The target was an exodeoxyribonuclease X-like C-terminal domain-containing protein from a Chloroflexota bacterium, possibly a single domain of it. Its binding site consisted mostly of loops, beside a helix bearing a tyrosine and a tryptophan.

Target sequence: MPSLEEAQGREIAFGRFHGHTLGEIASFEPSYIDWLAQTISRDPDLVAAARVIQADLDARGVQRRPRPPLR

Starting antibody Fv: VH: QVQLVQSGAEVKKPGASVKVSCKASGYTFTEYTIHWVRQAPGQGLEWMGTINPDNGKANYAQKFQGRVSMTRDTSTSTVYMELSSLRYEDTAVYYCARPLDYTSSSSFPAGEFALEYWGQGTLVTVSS VL: QSVLTQPASVSGSPGQSITISCTGTSSDVGDLDFVSWYQQHPGKAPKLMIYEVSKRPSGVSSRFSGSKSGNTASLTISGLQAEDEADYYCFSFANSTSFVFGGGTKLTVL

Backbone model:
Amino acid sequence: MPSLEEAQGREIAFGRFHGHTLGEIASFEPSYIDWLAQTISRDPDLVAAARVIQADLDARGVQRRPRPPLR
Amino acid sequence: QVQLVQSGAEVKKPGASVKVSCKASGYTFTEYTIHWVRQAPGQGLEWMGTINPDNGKANYAQKFQGRVSMTRDTSTSTVYMELSSLRYEDTAVYYCARPLDYTSSSSFPAGEFALEYWGQGTLVTVSS
Amino acid sequence: QSVLTQPASVSGSPGQSITISCTGTSSDVGDLDFVSWYQQHPGKAPKLMIYEVSKRPSGVSSRFSGSKSGNTASLTISGLQAEDEADYYCFSFANSTSFVFGGGTKLTVL
């Protein structure tokens, strides 16, 4: 399991946040972290990093709403 | 309607570079990545890379690292793919493609992994 | 690089069902939760037929269905029609930096 600092520094190379770190994504759109943690099973290192951040968000009481459909 | 319109066919000599454009319309250009996919004559589809038009960050397939550059111009809603040091085996149709819309709460944002909209393709021929 | 293996060709008669397989042959593509399938007629761009293993985009016939078992995804076409004759590709997210197409399958309708 990565440290929180290591997890927050990890950059994503796909999707709408391509080029952003998980720490930045957690600030912009914390529900995306939940999606990464639950859905991206192909990259276990990415999932582990997302789960560390998810645990931090939960511990700090950060509210996450389901995103509405984009269209 | 979402449209991806690509530049016209190119004929290049070995060692040259080619820059293919893909002009997007019908959606908010910066909200979706653009993928580049090529297909040599009689061959299968080959993923080349992706670009985030919002920040200009690109990610390339290992095979093309060092030879491919993907860029964009947000003022014209256009992405570009440049392939350098061309070889005969780079003769192919080059496609740009955009992911499926993020339209379902149960599929949020899973549409990023499927390519729904495709450009018409650009034939690049490498010939001496 | 990651590899998705498809049969080179399959064939069937009108009205039959056929299945095209797509097997991940490395650990980074063994889980096919986000596989999508594309149909390509000669001279045309590919068309998305199935995404997320088994979902159909709007406008795709219910004759097309998808499934997976282990590290193999399958596209099934029921009620085979002449216009189904085409090349078919699977496509998957391999890791945080990589996507991959299968080698493609030529479907012949006899």

Numbering is sequential along each chain and follows no antibody scheme. Binder residues are marked heavy or light, and unmarked residues belong to the target. All structures and effects on binding were predicted computationally, not measured in a laboratory.

Initially, CDR-H2 lay against H18 and G19, CDR-H3 covered F14 to R16 and the helical Y32 and W35, and the light chain met T39 to D43. Each round edited the best design so far, termed the template.

Round 1 combined heavy E112R with light V29Y/S92G. Heavy E112 had hydrogen-bonded to Y32 and the R16 backbone, while light V29 bonded through its backbone to R42, which light S92 grazed. The predicted consequence was weakened binding. No reliable pose emerged to explain this, although an arginine near R16 may have been repelled.

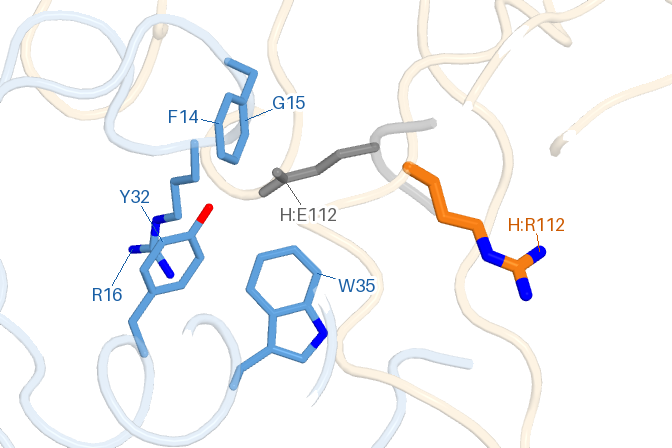
Heavy E112R near G15, R16 and Y32, with the old side chain in gray, the new in orange and target residues in blue. These views use one predicted model apiece and draw its polar contacts as dashes; the description keeps to bonds found in a majority of the models.

Round 2 introduced light V29G/D31E/F99Y. Light V29 had bonded to R42 and light D31 to S41, whereas light F99 had no stable contact. These edits strengthened the modelled interaction and entered the template. Light G29 lost contact, but the light E31 backbone bonded to S41 and R42, light Y99 rested against F14, and light D33 engaged I40 and S41. A better-seated CDR-L1 and the added aromatic contact may both have contributed.

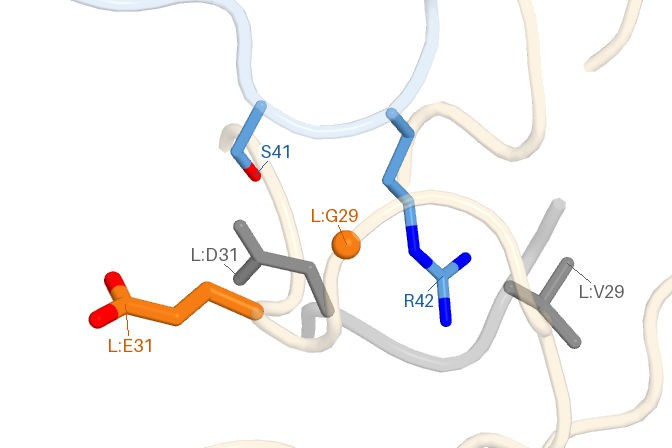
Light D31E and light V29G beside S41 and R42.

Round 3 paired heavy T33I/D101G with light E31N. Heavy T33 had brushed G15 and H18, heavy D101 had brushed L70, and light E31 had bonded to S41 and R42. The variant showed a predicted loss of affinity and was set aside. Heavy I33 met G15 and light N31 met R42, but the hydrogen bonds at light positions 31 and 33 disappeared, suggesting a loosened CDR-L1.

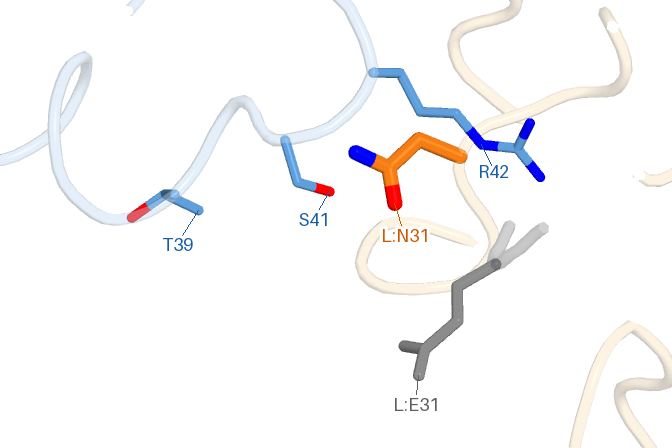
Light E31N near T39, S41 and R42, with the old binder laid onto the new pose.

Round 4 tested heavy N55I and light G30V. Heavy N55 had bonded to the H18 backbone, and light G30 had no steady partner. The variant was computed to bind more strongly than the template and replaced it. Heavy I55 lay against G19 and H20, the light V30 backbone bonded to R42, and the light E31 side chain now bonded to S41. Nonpolar packing in CDR-H2, the rearranged CDR-L1 bonds, or both probably outweighed the contacts surrendered.

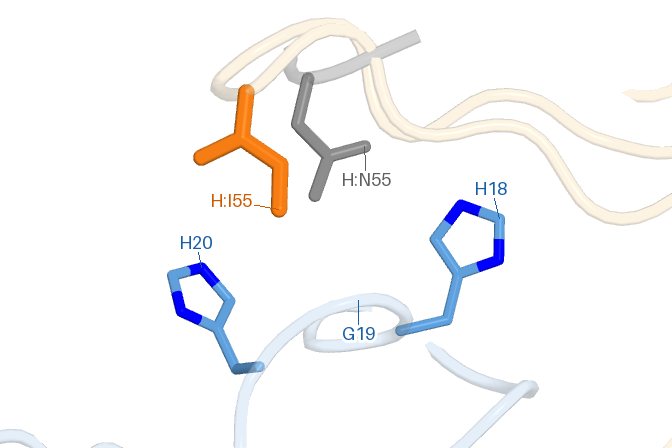
Heavy N55I beside H18, G19 and H20.

Round 5 made heavy P109G and light E52P. Heavy P109 had rested on Y32 and W35, while light E52 had no lasting contact. The predicted result was strengthened binding, and both edits were kept. Heavy G109 only skimmed W35 and light P52 stayed off the target, but heavy E112 gained a salt bridge with R16 and heavy T33 packed against H18. Glycine may have freed CDR-H3 to settle differently, although its effect was not isolated.

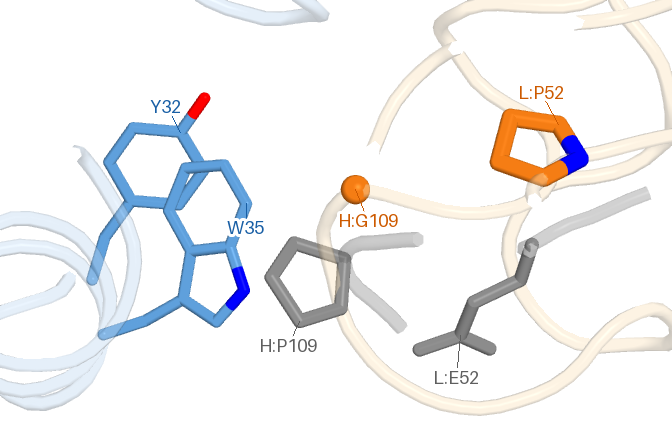
Heavy P109G and light E52P, shown with Y32 and W35.

Round 6 combined heavy L100P with light S26E/N95S. Heavy L100 had no steady contact, light S26 lay against R42, and light N95 grazed D43. The edits strengthened the computed interaction and were carried forward. Light E26 placed an acidic group against the basic R42, and light S95 packed against D43. Heavy P100 had no stable partner, yet heavy E31 reached L70, and heavy N52 and heavy K57 bonded to the backbones of R16 and G19, respectively. The benefit may thus have been partly indirect.

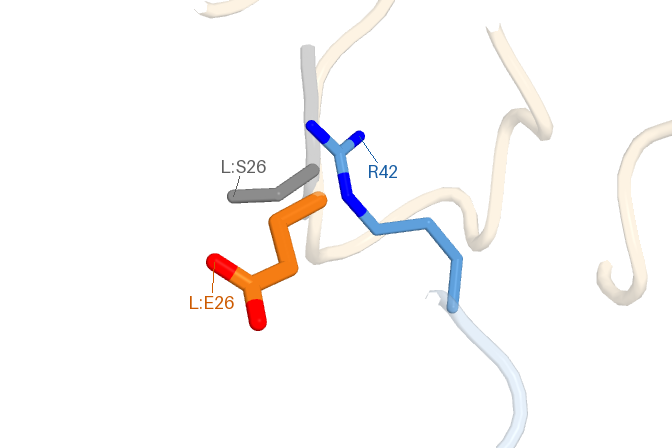
Light S26E beside R42.

Round 7 introduced heavy A58G/E112L and light G29K. Heavy E112 had contacted G15 and bonded to the R16 backbone, while heavy A58 skimmed H18 and light G29 skimmed R42. Predicted affinity fell sharply, and the template stood. Light K29 packed against R42, but neither edited heavy residue held the target. Leucine, like the arginine tried earlier, cannot accept a hydrogen bond through its side chain, which plausibly contributed.

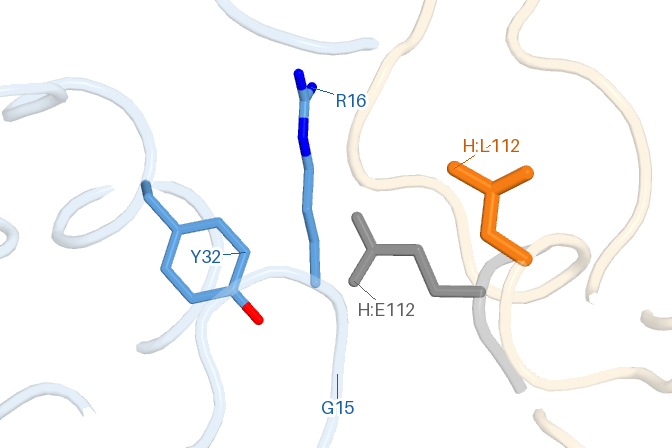
Heavy E112L near G15, R16 and Y32.

Round 8 tested heavy G109V and light E31M. Heavy G109 had grazed W35, while light E31 lay along I40 to R42, bonding to S41 and R42. The variant was predicted to bind far less strongly than the template and was dropped. Heavy V109 reached Y32 and W35, but light M31 kept only I40. The likely costs were methionine's inability to replace the carboxylate's bonds and valine's restriction of CDR-H3.

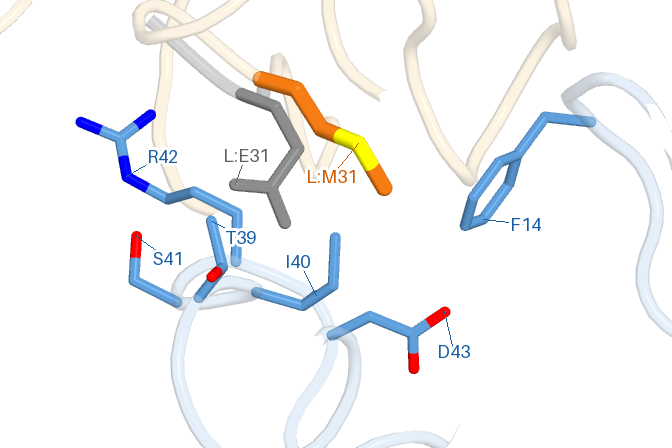
Light E31M beside I40, S41 and R42.

Round 9 paired heavy A110I with light D33F/F93I. Heavy A110 had brushed W35, light D33 had brushed T39 and S41, and light F93 had covered A13 and F14. The modelled consequence was greatly weakened binding, so nothing was kept. Light I93 retained only F14, light F33 lost contact, and heavy I110 merely skimmed W35 and L70. Losing the broad ring of light F93 may have mattered, but the edits could not be separated.

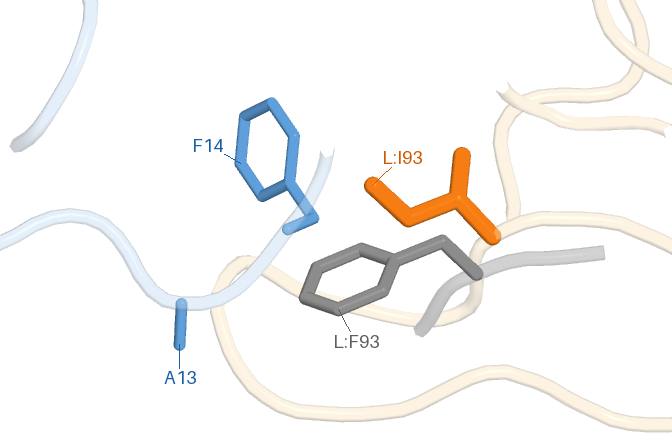
Light F93I beside A13 and F14.

Round 10 made heavy E31D/G109P. Heavy E31 had lain against R16 and L70, and heavy G109 had grazed W35. The pair weakened the predicted interaction and was discarded. Heavy P109 regained Y32 and W35, but heavy D31 lost contact, and heavy N52 and heavy S107 lost their bonds to R16. Aspartate was perhaps too short, and proline too rigid.

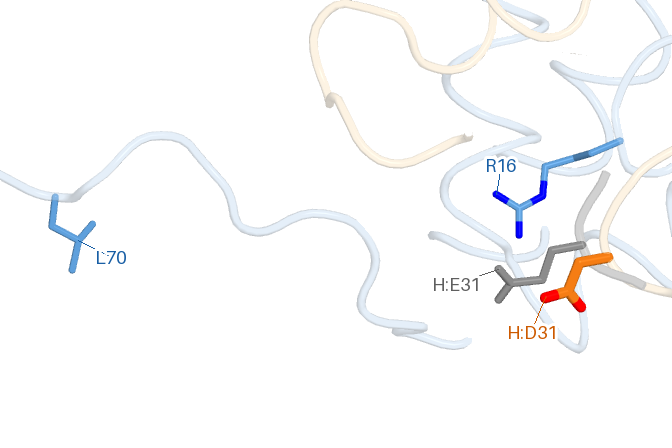
Heavy E31D near R16 and L70.

Round 11 introduced heavy F108L and light D33E. Heavy F108 had nestled among F17, E29, S31, Y32, W35 and P66, while light D33 skimmed T39 and S41. Computed affinity declined, leaving the template unchanged. Heavy L108 only brushed W35 and R67, and light E33 only T39. Leucine probably lacked the size and flat face to fill this aromatic pocket.

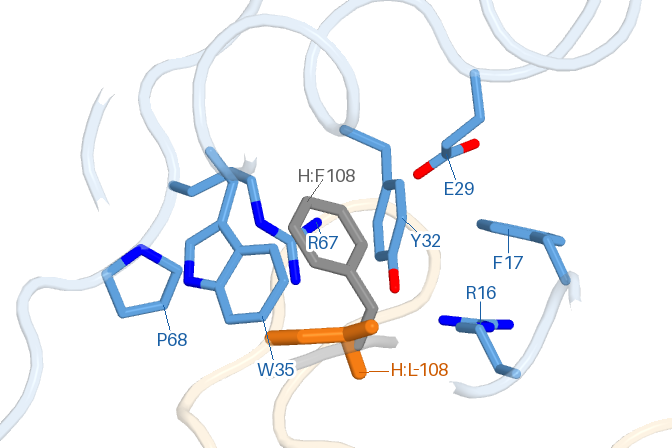
Heavy F108L among F17, E29, Y32, W35 and R67.

Round 12 tested two reversions, heavy I55N and light Y99F. Heavy I55 had covered G19 and H20, and light Y99 had met F14 and bonded to the G15 backbone. The variant was expected to bind less strongly than the template and was not retained. Heavy N55 recovered its H18 bond at the expense of packing, while light F99 kept F14 but had no hydroxyl for G15. Either loss could explain the result.

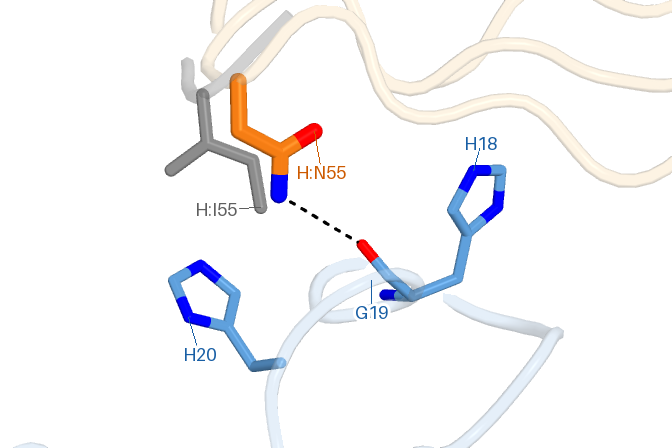
Heavy I55N beside H18, G19 and H20.

Round 13 made light E26S/E31D. Both glutamates had contacted R42, and light E31 had also held I40 and S41. The predicted effect was weakened binding, and the template stayed. Light S26 lost contact, while light D31 still bonded to S41 and touched R42 but no longer bonded to their backbones. The shorter side chains apparently lacked the necessary reach.

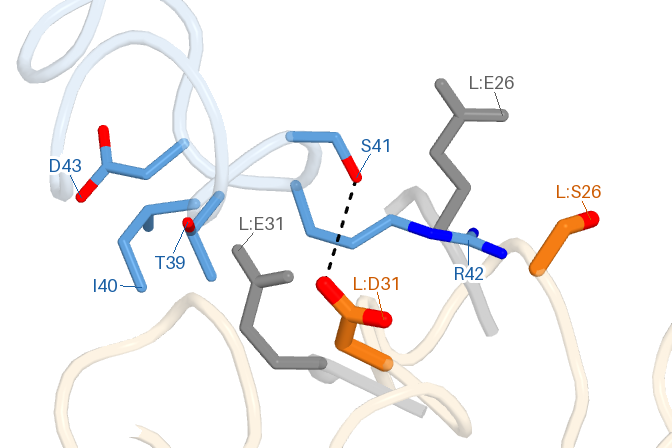
Light E31D and light E26S along T39 to D43.

Round 14 combined heavy I51T/F108R with light S95N. Heavy I51 had grazed H18, heavy F108 had filled the aromatic pocket, and light S95 had met D43. The edits weakened the modelled interaction and were set aside. Heavy T51 still grazed H18, light N95 lost D43, and heavy R108 lay close to R16. Charge repulsion and the vacated pocket were plausible causes.

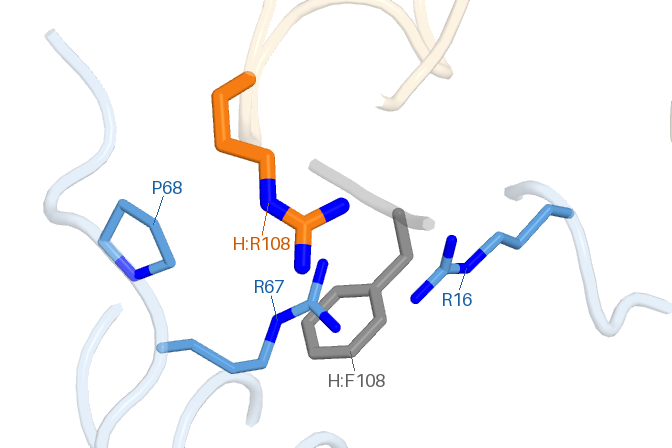
Heavy F108R near R16, R67 and P68, with the old binder laid onto the new pose.

Round 15 paired heavy G109P with light V30G/Y99L. Heavy G109 had skimmed W35, the light V30 backbone had bonded to R42, and light Y99 had held F14 and G15. Predicted affinity dropped steeply, and the template was retained. The pose shifted: heavy P109 met Y32, W35 and R67, light G30 only brushed S41, and light L99 lost contact. Removing light-chain anchors while stiffening CDR-H3 may have displaced the binder.

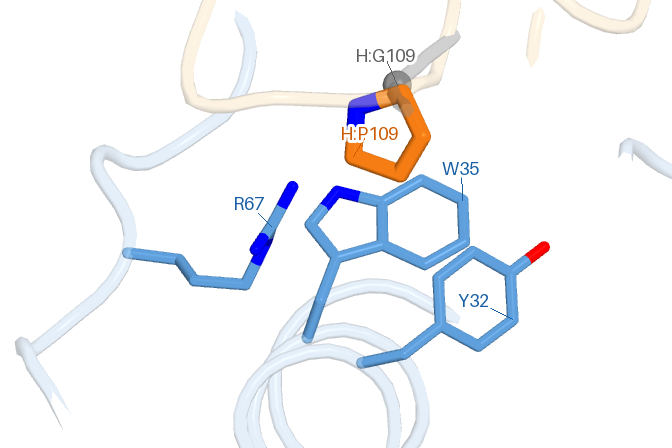
Heavy G109P near Y32, W35 and R67.

The best design overall was the template from round 6, carrying heavy N55I/L100P/P109G and light S26E/V29G/G30V/D31E/E52P/N95S/F99Y. It was predicted to bind far better than the starting Fv, and its interface was modelled with confidence.

Final sequence: VH: QVQLVQSGAEVKKPGASVKVSCKASGYTFTEYTIHWVRQAPGQGLEWMGTINPDIGKANYAQKFQGRVSMTRDTSTSTVYMELSSLRYEDTAVYYCARPPDYTSSSSFGAGEFALEYWGQGTLVTVSS VL: QSVLTQPASVSGSPGQSITISCTGTESDGVELDFVSWYQQHPGKAPKLMIYPVSKRPSGVSSRFSGSKSGNTASLTISGLQAEDEADYYCFSFASSTSYVFGGGTKLTVL

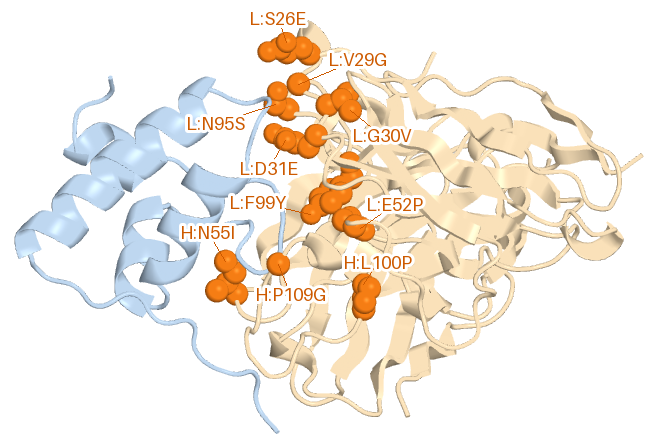
The final complex, with the target in pale blue, the binder in pale orange and side chains that differ from the start as orange spheres.

Because edits always came in groups, the preferences of single positions remain inferences. In the heavy chain, the predictions favored phenylalanine at 108 for the pocket around F17, Y32 and W35, and glutamate at 112 to bond with the R16 backbone. They also favored flexible glycine at heavy 109, nonpolar isoleucine at heavy 55 over G19 and H20, and the reach of glutamate at heavy 31. In the light chain, they favored glutamates at 26 and 31 along the S41 and R42 loop, supported by the backbone of light V30, with small serine at light 95 beside D43. Aromatic rings at light 93 and light 99 covered F14, the latter preferably a tyrosine able to bond to G15.

The predictions disfavored designs that put arginine near R16, exchanged the interface rings for aliphatic side chains, shortened the contacting glutamates or made them nonpolar, or constrained heavy 109, even when that residue itself gained contact with the target.